An arginine on one helix of the target, a Pseudomonas phage tail assembly chaperone, sits at the heart of this site. The starting nanobody meets it with a salt bridge, a backbone hydrogen bond and two aromatic rings. All structures and binding effects here are model predictions, and experiments might show otherwise.

Target: MAKFTIAQDPTFTKKVKIPRIGRDPVEVGFTFKYRTQSEVADLISKWGKRRQEVAEKVGEPELVETVRARLDLEGSELLEIVEAWEFDDELCHASAVALCESVQGLFARISADYFDALKAERLGN

Starting nanobody: QVQLQESGGGLVQAGGSLRLSCAASGTVLFLYDMGWYRQAPGKEREFVATITFFGRTNYADSVKGRFTISRDNAKNTVYLQMNSLKPEDTAVYYCAVREGLDSDPAYWGQGTQVTVSS

Backbone model:
């Protein structure tokens, strides 16, 4: 018989509030990838390093190039934390970028919800 | 809930130095554009320094060459190193995050007082 296990479920779900222009926000279900404390630390380090690498590649670009590079990076990072979502769009890099572009600051908000949900006092939800 | 807390303010003589810190909870600061602003009594809040998503910095002319903004991603903290302080630098200093291009900051700290005596 199985005994107690330390491992958590590989995913968890959470509704994310998505703002909309001229309409009420909608709550959309996201399935997020579970990460341990050390895995979160590795992810955050990876994201920080990626920002430095992208900044070196783009140099001193025009505004639109900076925005495109930011959205491309955010779309890739969103895919690293999201396994599935309730949008009709298939989850892929292009749709992840489109989501991040649709509302300024949305990636940062989703990421904050993700990291907050991984804290011990909130995992029972 | 993004929460920002400034620290490091105080009283210093002209020519001195201070380092302000802005710590965040509820988010990771390198996901945002960050800035320092200040407000002297009876004046409008004014821009001091910014550090962008990709780590580029910009400064108000009045502080350029004397102040340095930086970010420590591991500590989730943004700093403002203030050197060669002048009495006109006396103000409440606020850290803030911006969520959009060229937009007003979305989240503000409570501020820390810097007083520079002559």
């Amino acid at each position: 018989m199985a005994k107690f296990t330390i491992a958590q479920d590989p995913t968890f779900t959470k509704k994310v509030k998505i703002p909309r222009i001229g309409r009420d926000p909608v709550e959309v279900g996201f399935t997020f990838k579970y990460r341990t404390q050390s895995e979160v630390a590795d992810l955050i380090s990876k994201w920080g390093k990626r920002r430095q690498e992208v900044a070196e590649k783009v140099g001193e670009p025009e505004l639109v190039e900076t925005v495109r590079a930011r959205l491309d990076l955010e779309g890739s990072e969103l895919l690293e934390i999201v396994e599935a979502w309730e949008f009709d769009d298939e989850l892929c890099h292009a749709s992840a970028v489109a989501l991040c572009e649709s509302v300024q600051g949305l990636f940062a908000r989703i990421s904050a919800d993700y990291f907050d949900a991984l804290k011990a006092e909130r995992l029972g939800n | 809930q993004v929460q920002l807390q400034e620290s490091g303010g105080g009283l210093v003589q002209a020519g001195g130095s201070l380092r302000l810190s802005c710590a965040a909870s509820g988010t990771v600061l390198f996901l945002y554009d960050m800035g320092w602003y200040r407000q002297a009594p009876g004046k409008e809040r004014e821009f001091v320094a910014t550090i962008t998503f990709f780590g580029r910095t910009n400064y108000a002319d009045s502080v350029k060459g004397r102040f340095t903004i930086s970010r420590d991603n591991a500590k989730n903290t943004v700093y403002l190193q203030m050197n060669s302080l002048k009495p006109e630098d006396t103000a409440v200093y606020y850290c803030a995050v911006r969520e959009g291009l060229d937009s007003d900051p979305a989240y503000w700290g409570q501020g820390t007082q810097v007083t520079v005596s002559s």

Numbering is sequential along each chain, without an antibody scheme, making that arginine target R70.

## Step 1: F53→W and F54→Y

In the binder's CDR2, F53 lies against target R51, R70 and L73, while F54 nestles among target R51, V54, A55, T66, A69 and R70. Set against the start, the F53→W, F54→Y variant is predicted to be a far weaker binder. No reliable pose emerges. The larger rings may crowd the helices, but neither replacement is tested alone.

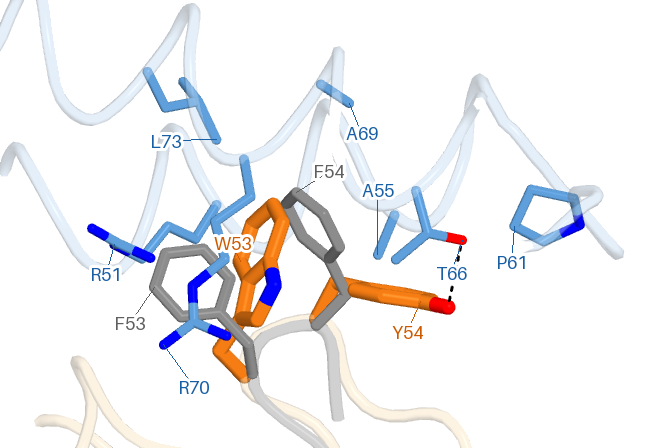
F53→W and F54→Y near target R51, R70 and L73, with old side chains gray, new ones orange and target residues blue. Only one of the repeated predictions is pictured each time, with dashes for its possible hydrogen bonds; the discussion ignores those that don't recur across predictions.

## Step 2: L31→R and F53→W

L31→R alters a CDR1 leucine that touches target W47, F107 and A108, and F53→W again enlarges the ring beside target R70. The pair sharply reduces predicted affinity. The binder's placement is uncertain; a charge on a hydrophobic patch could be responsible, as could the tryptophan.

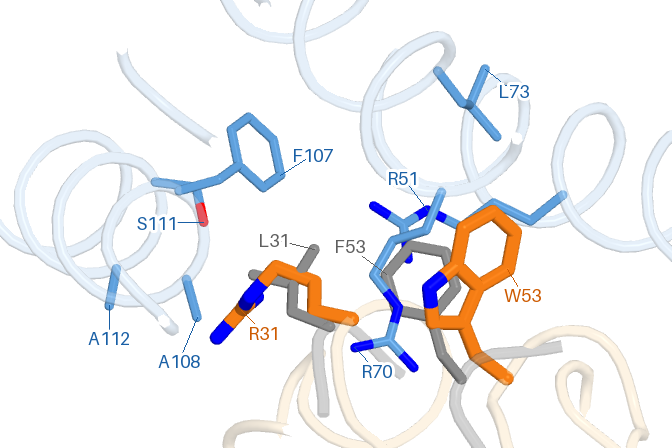
L31→R and F53→W with target R51, R70, F107 and A108.

## Step 3: V28→R

V28 in CDR1 rests on target F115. With V28→R, predicted affinity rises, and the variant becomes the baseline. R28 keeps that contact, perhaps because arginine pairs well with aromatic rings. Binder L31 shifts from target W47 to S111, and binder L101 loses its backbone hydrogen bond to target Q104.

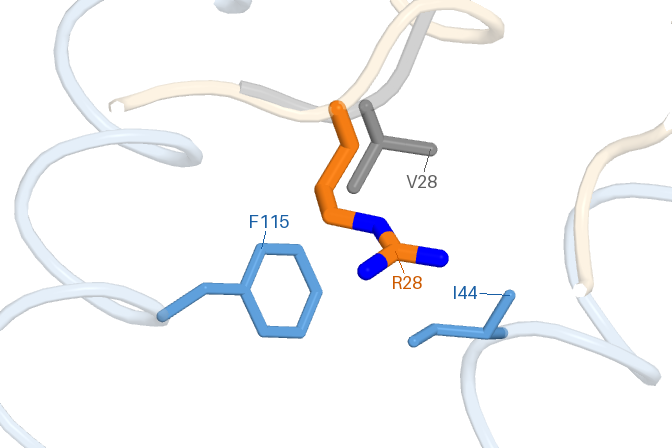
V28→R beside target I44 and F115.

## Step 4: Y32→K and L101→Y

Y32 in CDR1 touches target A108, and L101 in CDR3 touches target L63. Against the baseline, the Y32→K, L101→Y variant is a much weaker binder in the model. It has no dependable pose, so lost aromatic packing and added bulk remain guesses at the cause.

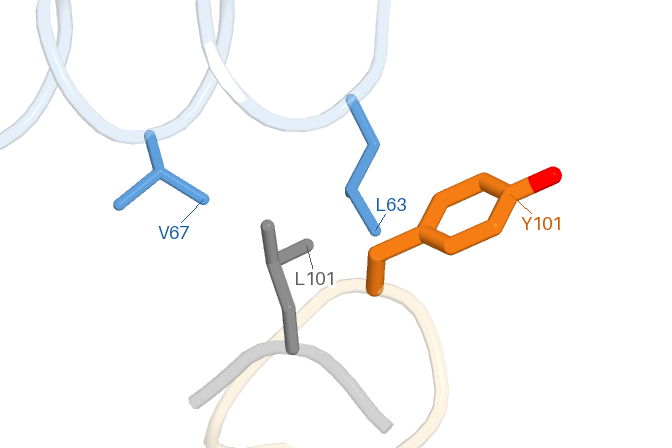
L101→Y, overlaid on the earlier pose, near target L63 and V67.

## Step 5: D33→E and G100→Y

D33→E lengthens the CDR1 acid paired with target R70, while G100→Y adds a ring where CDR3 grazes target Q104. The change is predicted to be strongly affinity-reducing. E33 makes no lasting contact, and Y100 leans on target V67, R70 and Q104. Salt bridges from binder R56 and E99 to target E60 and R109, respectively, disappear, suggesting a wider disturbance of the fit.

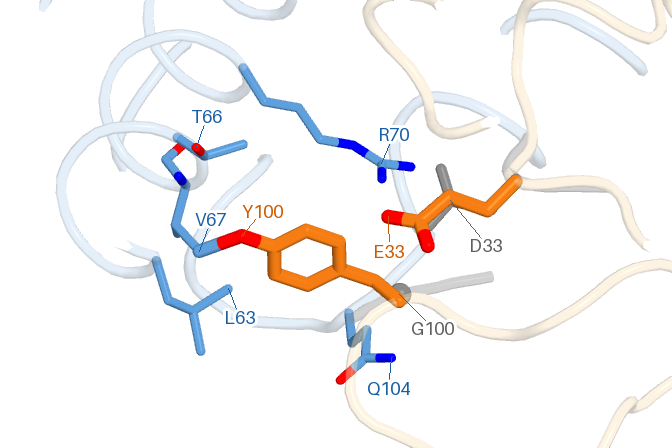
D33→E and G100→Y with target V67, R70 and Q104.

## Step 6: D33→Q

D33→Q alone exchanges the acid facing target R70 for a longer, neutral amide. Predicted affinity falls steeply, and no clear pose forms. Together with the glutamate result, this suggests that both aspartate's charge and its short reach matter.

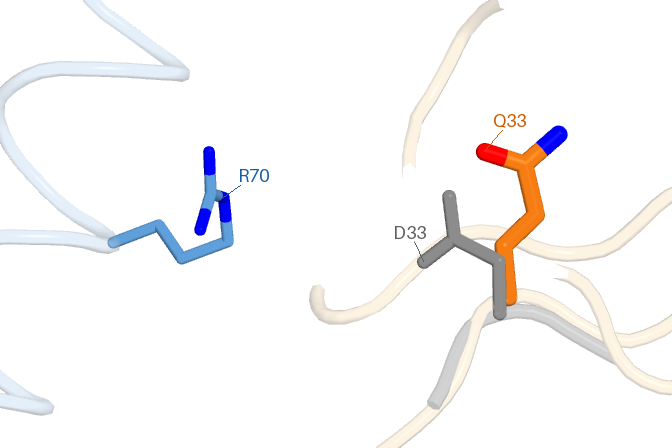
D33→Q beside target R70.

## Step 7: F30→Y and F54→E

F30→Y adds a hydroxyl to the CDR1 ring against target I44, W47 and R51, and F54→E replaces the ring between target V54 and A69. This variant is computed to bind far more weakly than the baseline. Its pose is unresolved, but burying an acid among nonpolar side chains is plausibly costly.

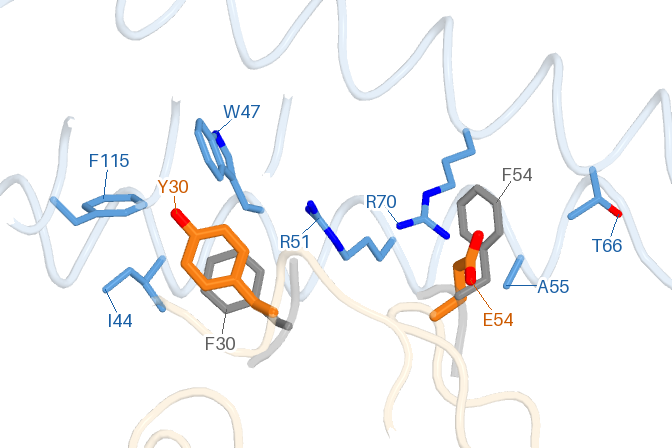
F30→Y and F54→E, overlaid on the earlier pose, near target W47, R51 and R70.

## Step 8: M34→T and F53→Y

M34→T changes a CDR1 residue with no stable target contact, and F53→Y modifies the ring against target R51, R70, L73 and E74. The combination greatly enhances predicted affinity, and both replacements carry forward.

Y53 hydrogen-bonds to target R51 and E74 while retaining most of the packing. These bonds offer a likely reason, although T34, still without steady contact, could help by shaping the loop. Binder E99 and L101 gain backbone hydrogen bonds to target R70 and Q104, respectively, while binder D33 loses its salt bridge.

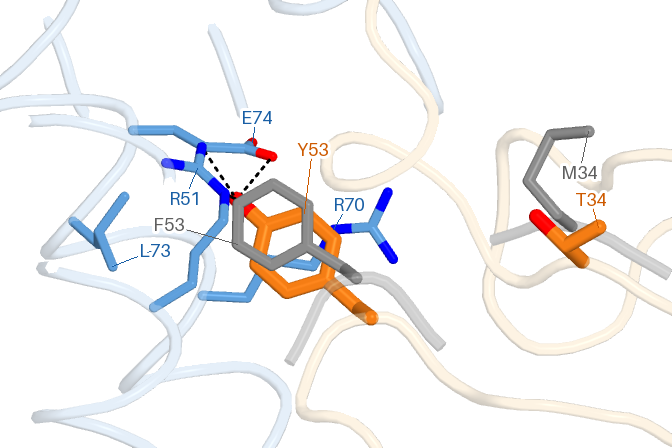
M34→T and F53→Y with target R51, R70, L73 and E74.

## Step 9: F54→V and E99→K

F54→V shrinks the side chain beside target V54 and A69, and E99→K reverses the CDR3 charge paired with target R109. With both in place, modelled affinity drops sharply. No trustworthy pose remains; an unfilled pocket, charge repulsion or both could explain it.

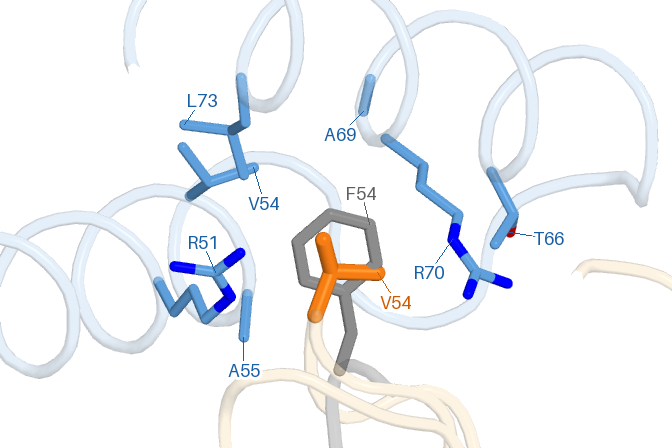
F54→V among target V54, A55, A69 and R70.

## Step 10: G100→Y and L101→F

Binder G100 brushes target Q104, while binder L101 touches target L63 and bonds through its backbone to Q104. The G100→Y, L101→F variant is expected to bind far more weakly than the baseline. Both rings reach target V67, but binder Y32, R56 and E99 each lose an interaction. Accommodating the bulk may displace other parts of the interface.

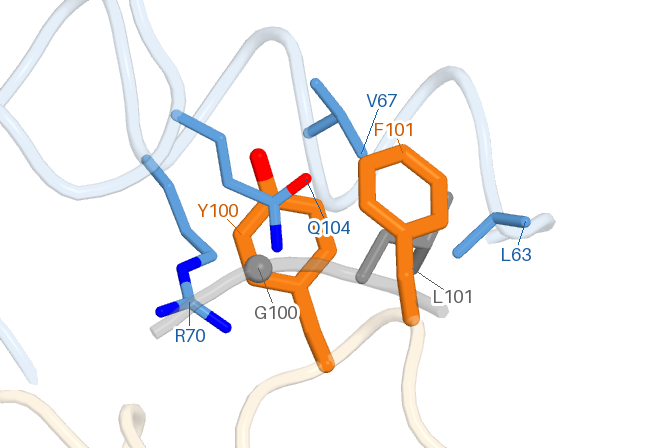
G100→Y and L101→F with target L63, V67, R70 and Q104.

## Step 11: F30→Y

F30→Y now comes alone, at a ring touching target I44, W47, G48 and R51. The replacement is affinity-neutral in the model and is not kept. Y30 hydrogen-bonds to the backbone of target I44, perhaps offsetting contacts lost elsewhere. This tolerance points toward F54→E as the problem in step 7, though the baseline differed.

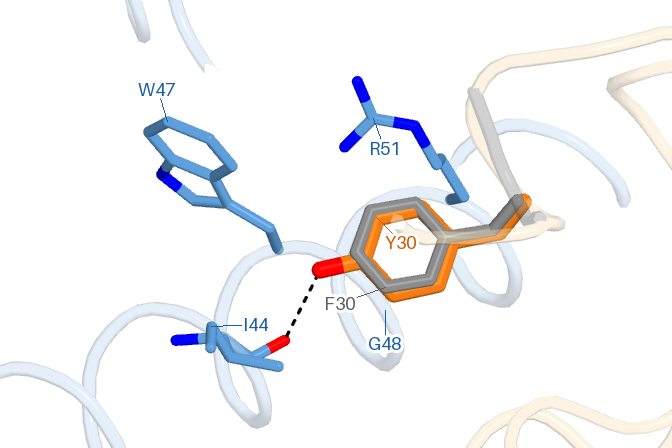
F30→Y beside target I44, W47, G48 and R51.

## Step 12: Y53→S and G100→N

Y53→S removes the ring bonded to target R51 and E74, and G100→N adds a side chain near target Q104. Predicted affinity falls a long way, with no convincing pose. Serine probably cannot match tyrosine's reach, and the loop may also need glycine's flexibility.

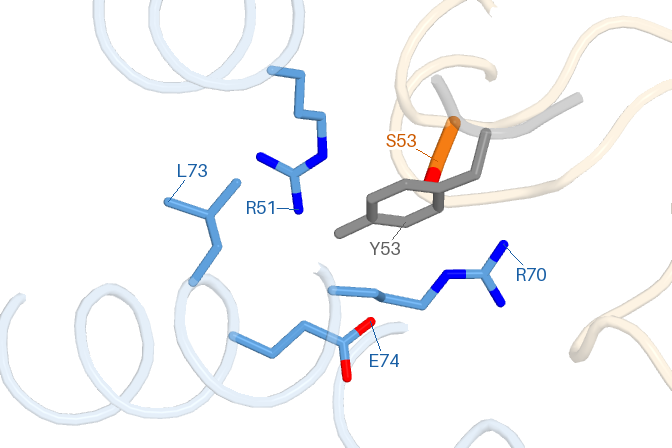
Y53→S with target R51, R70, L73 and E74.

## Step 13: F30→I and L101→I

F30→I replaces the ring lying along target I44 to R51, and L101→I reshapes the side chain on target L63. The variant is a stronger predicted binder and becomes the baseline.

I30 retains contact with target I44, W47 and R51, while I101 moves onto target T66, V67 and R70. Binder L31 gains target S111 and A112, although binder Y53 loses the two hydrogen bonds from step 8. Compact branched side chains may seat the loops better, but the credit cannot be divided.

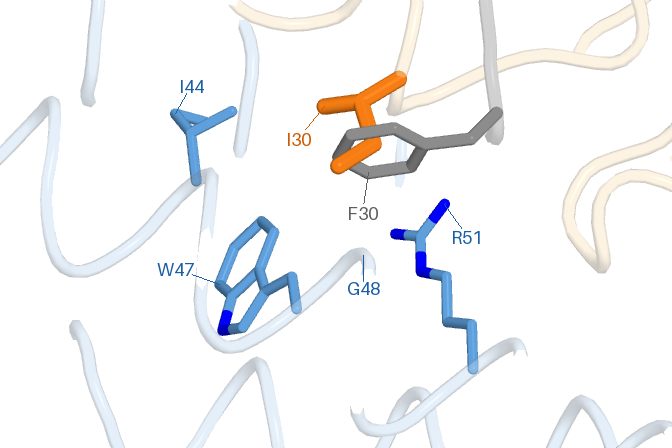
F30→I beside target I44, W47, G48 and R51.

## Step 14: R28→S and E99→L

R28→S shortens the side chain on target F115, and E99→L removes the acid paired with target R109. Together they greatly reduce computed affinity. S28 only grazes target I44, and L99 keeps the local packing without the salt bridge. Binder L31 also leaves target F107 and A108. Any of these losses could contribute.

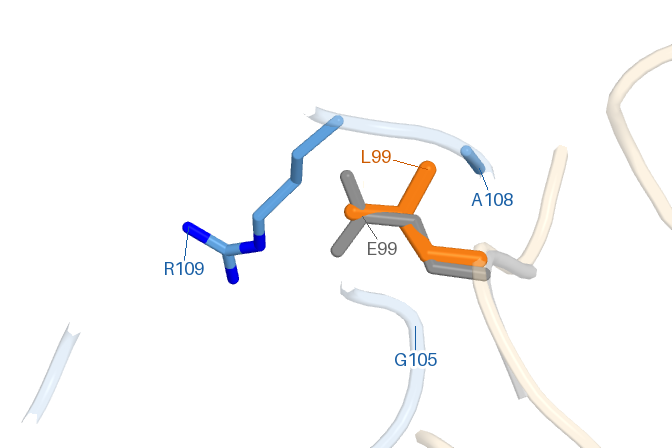
E99→L with target G105, A108 and R109.

## Step 15: D33→L and G100→K

Binder D33 is again paired with target R70 in this baseline, and binder G100 skims target R70, Q104 and G105. With D33→L and G100→K, predicted affinity plunges. No settled pose appears, but removing an acid and adding a base near arginine is probably unfavorable.

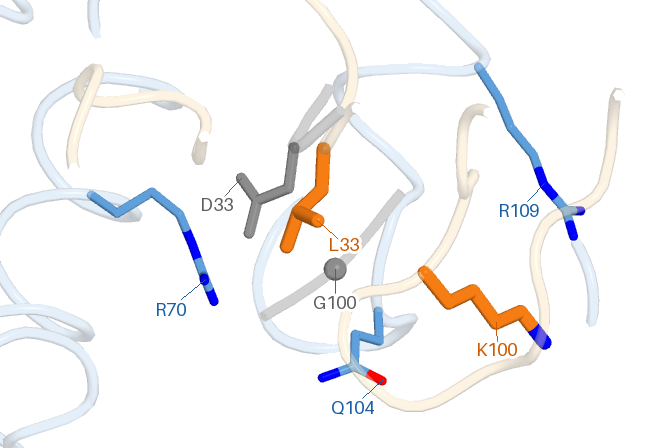
D33→L and G100→K near target R70, Q104 and R109.

## The resulting design

The best design comes from step 13 and carries V28→R, F30→I, M34→T, F53→Y and L101→I. It is predicted to bind far better than the start, with a confidently modelled interface.

Final nanobody: QVQLQESGGGLVQAGGSLRLSCAASGTRLILYDTGWYRQAPGKEREFVATITYFGRTNYADSVKGRFTISRDNAKNTVYLQMNSLKPEDTAVYYCAVREGIDSDPAYWGQGTQVTVSS

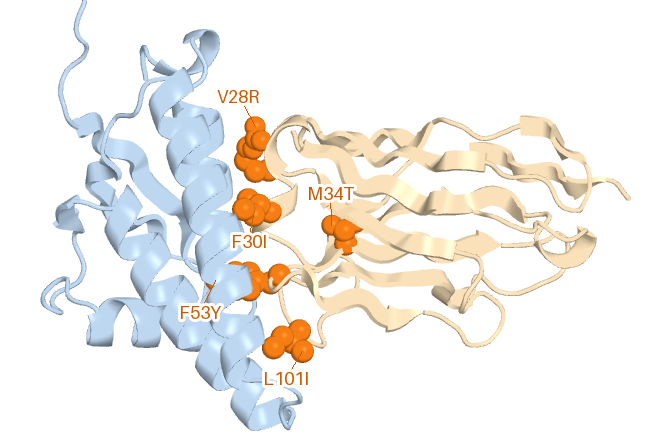
The final complex, with the target pale blue, the binder pale orange and side chains that differ from the start as orange spheres.

The predictions favor acids facing the target's arginines: aspartate at binder position 33 for target R70, and glutamate at binder position 99 for target R109. In CDR2 they favor tyrosine at 53, combining packing with hydrogen bonds, and phenylalanine at 54. Aliphatic side chains suit binder positions 30, 31 and 101, though 30 also accepts a ring. Binder R28 and Y32 cover target F115 and A108, respectively.

They argue against lengthening or neutralizing binder D33. With less certainty, since the evidence comes from paired replacements, they also disfavor tryptophan or serine at binder position 53, charges at 31, 32 or 54, losing the acid at 99, replacing G100 and putting a ring at 101.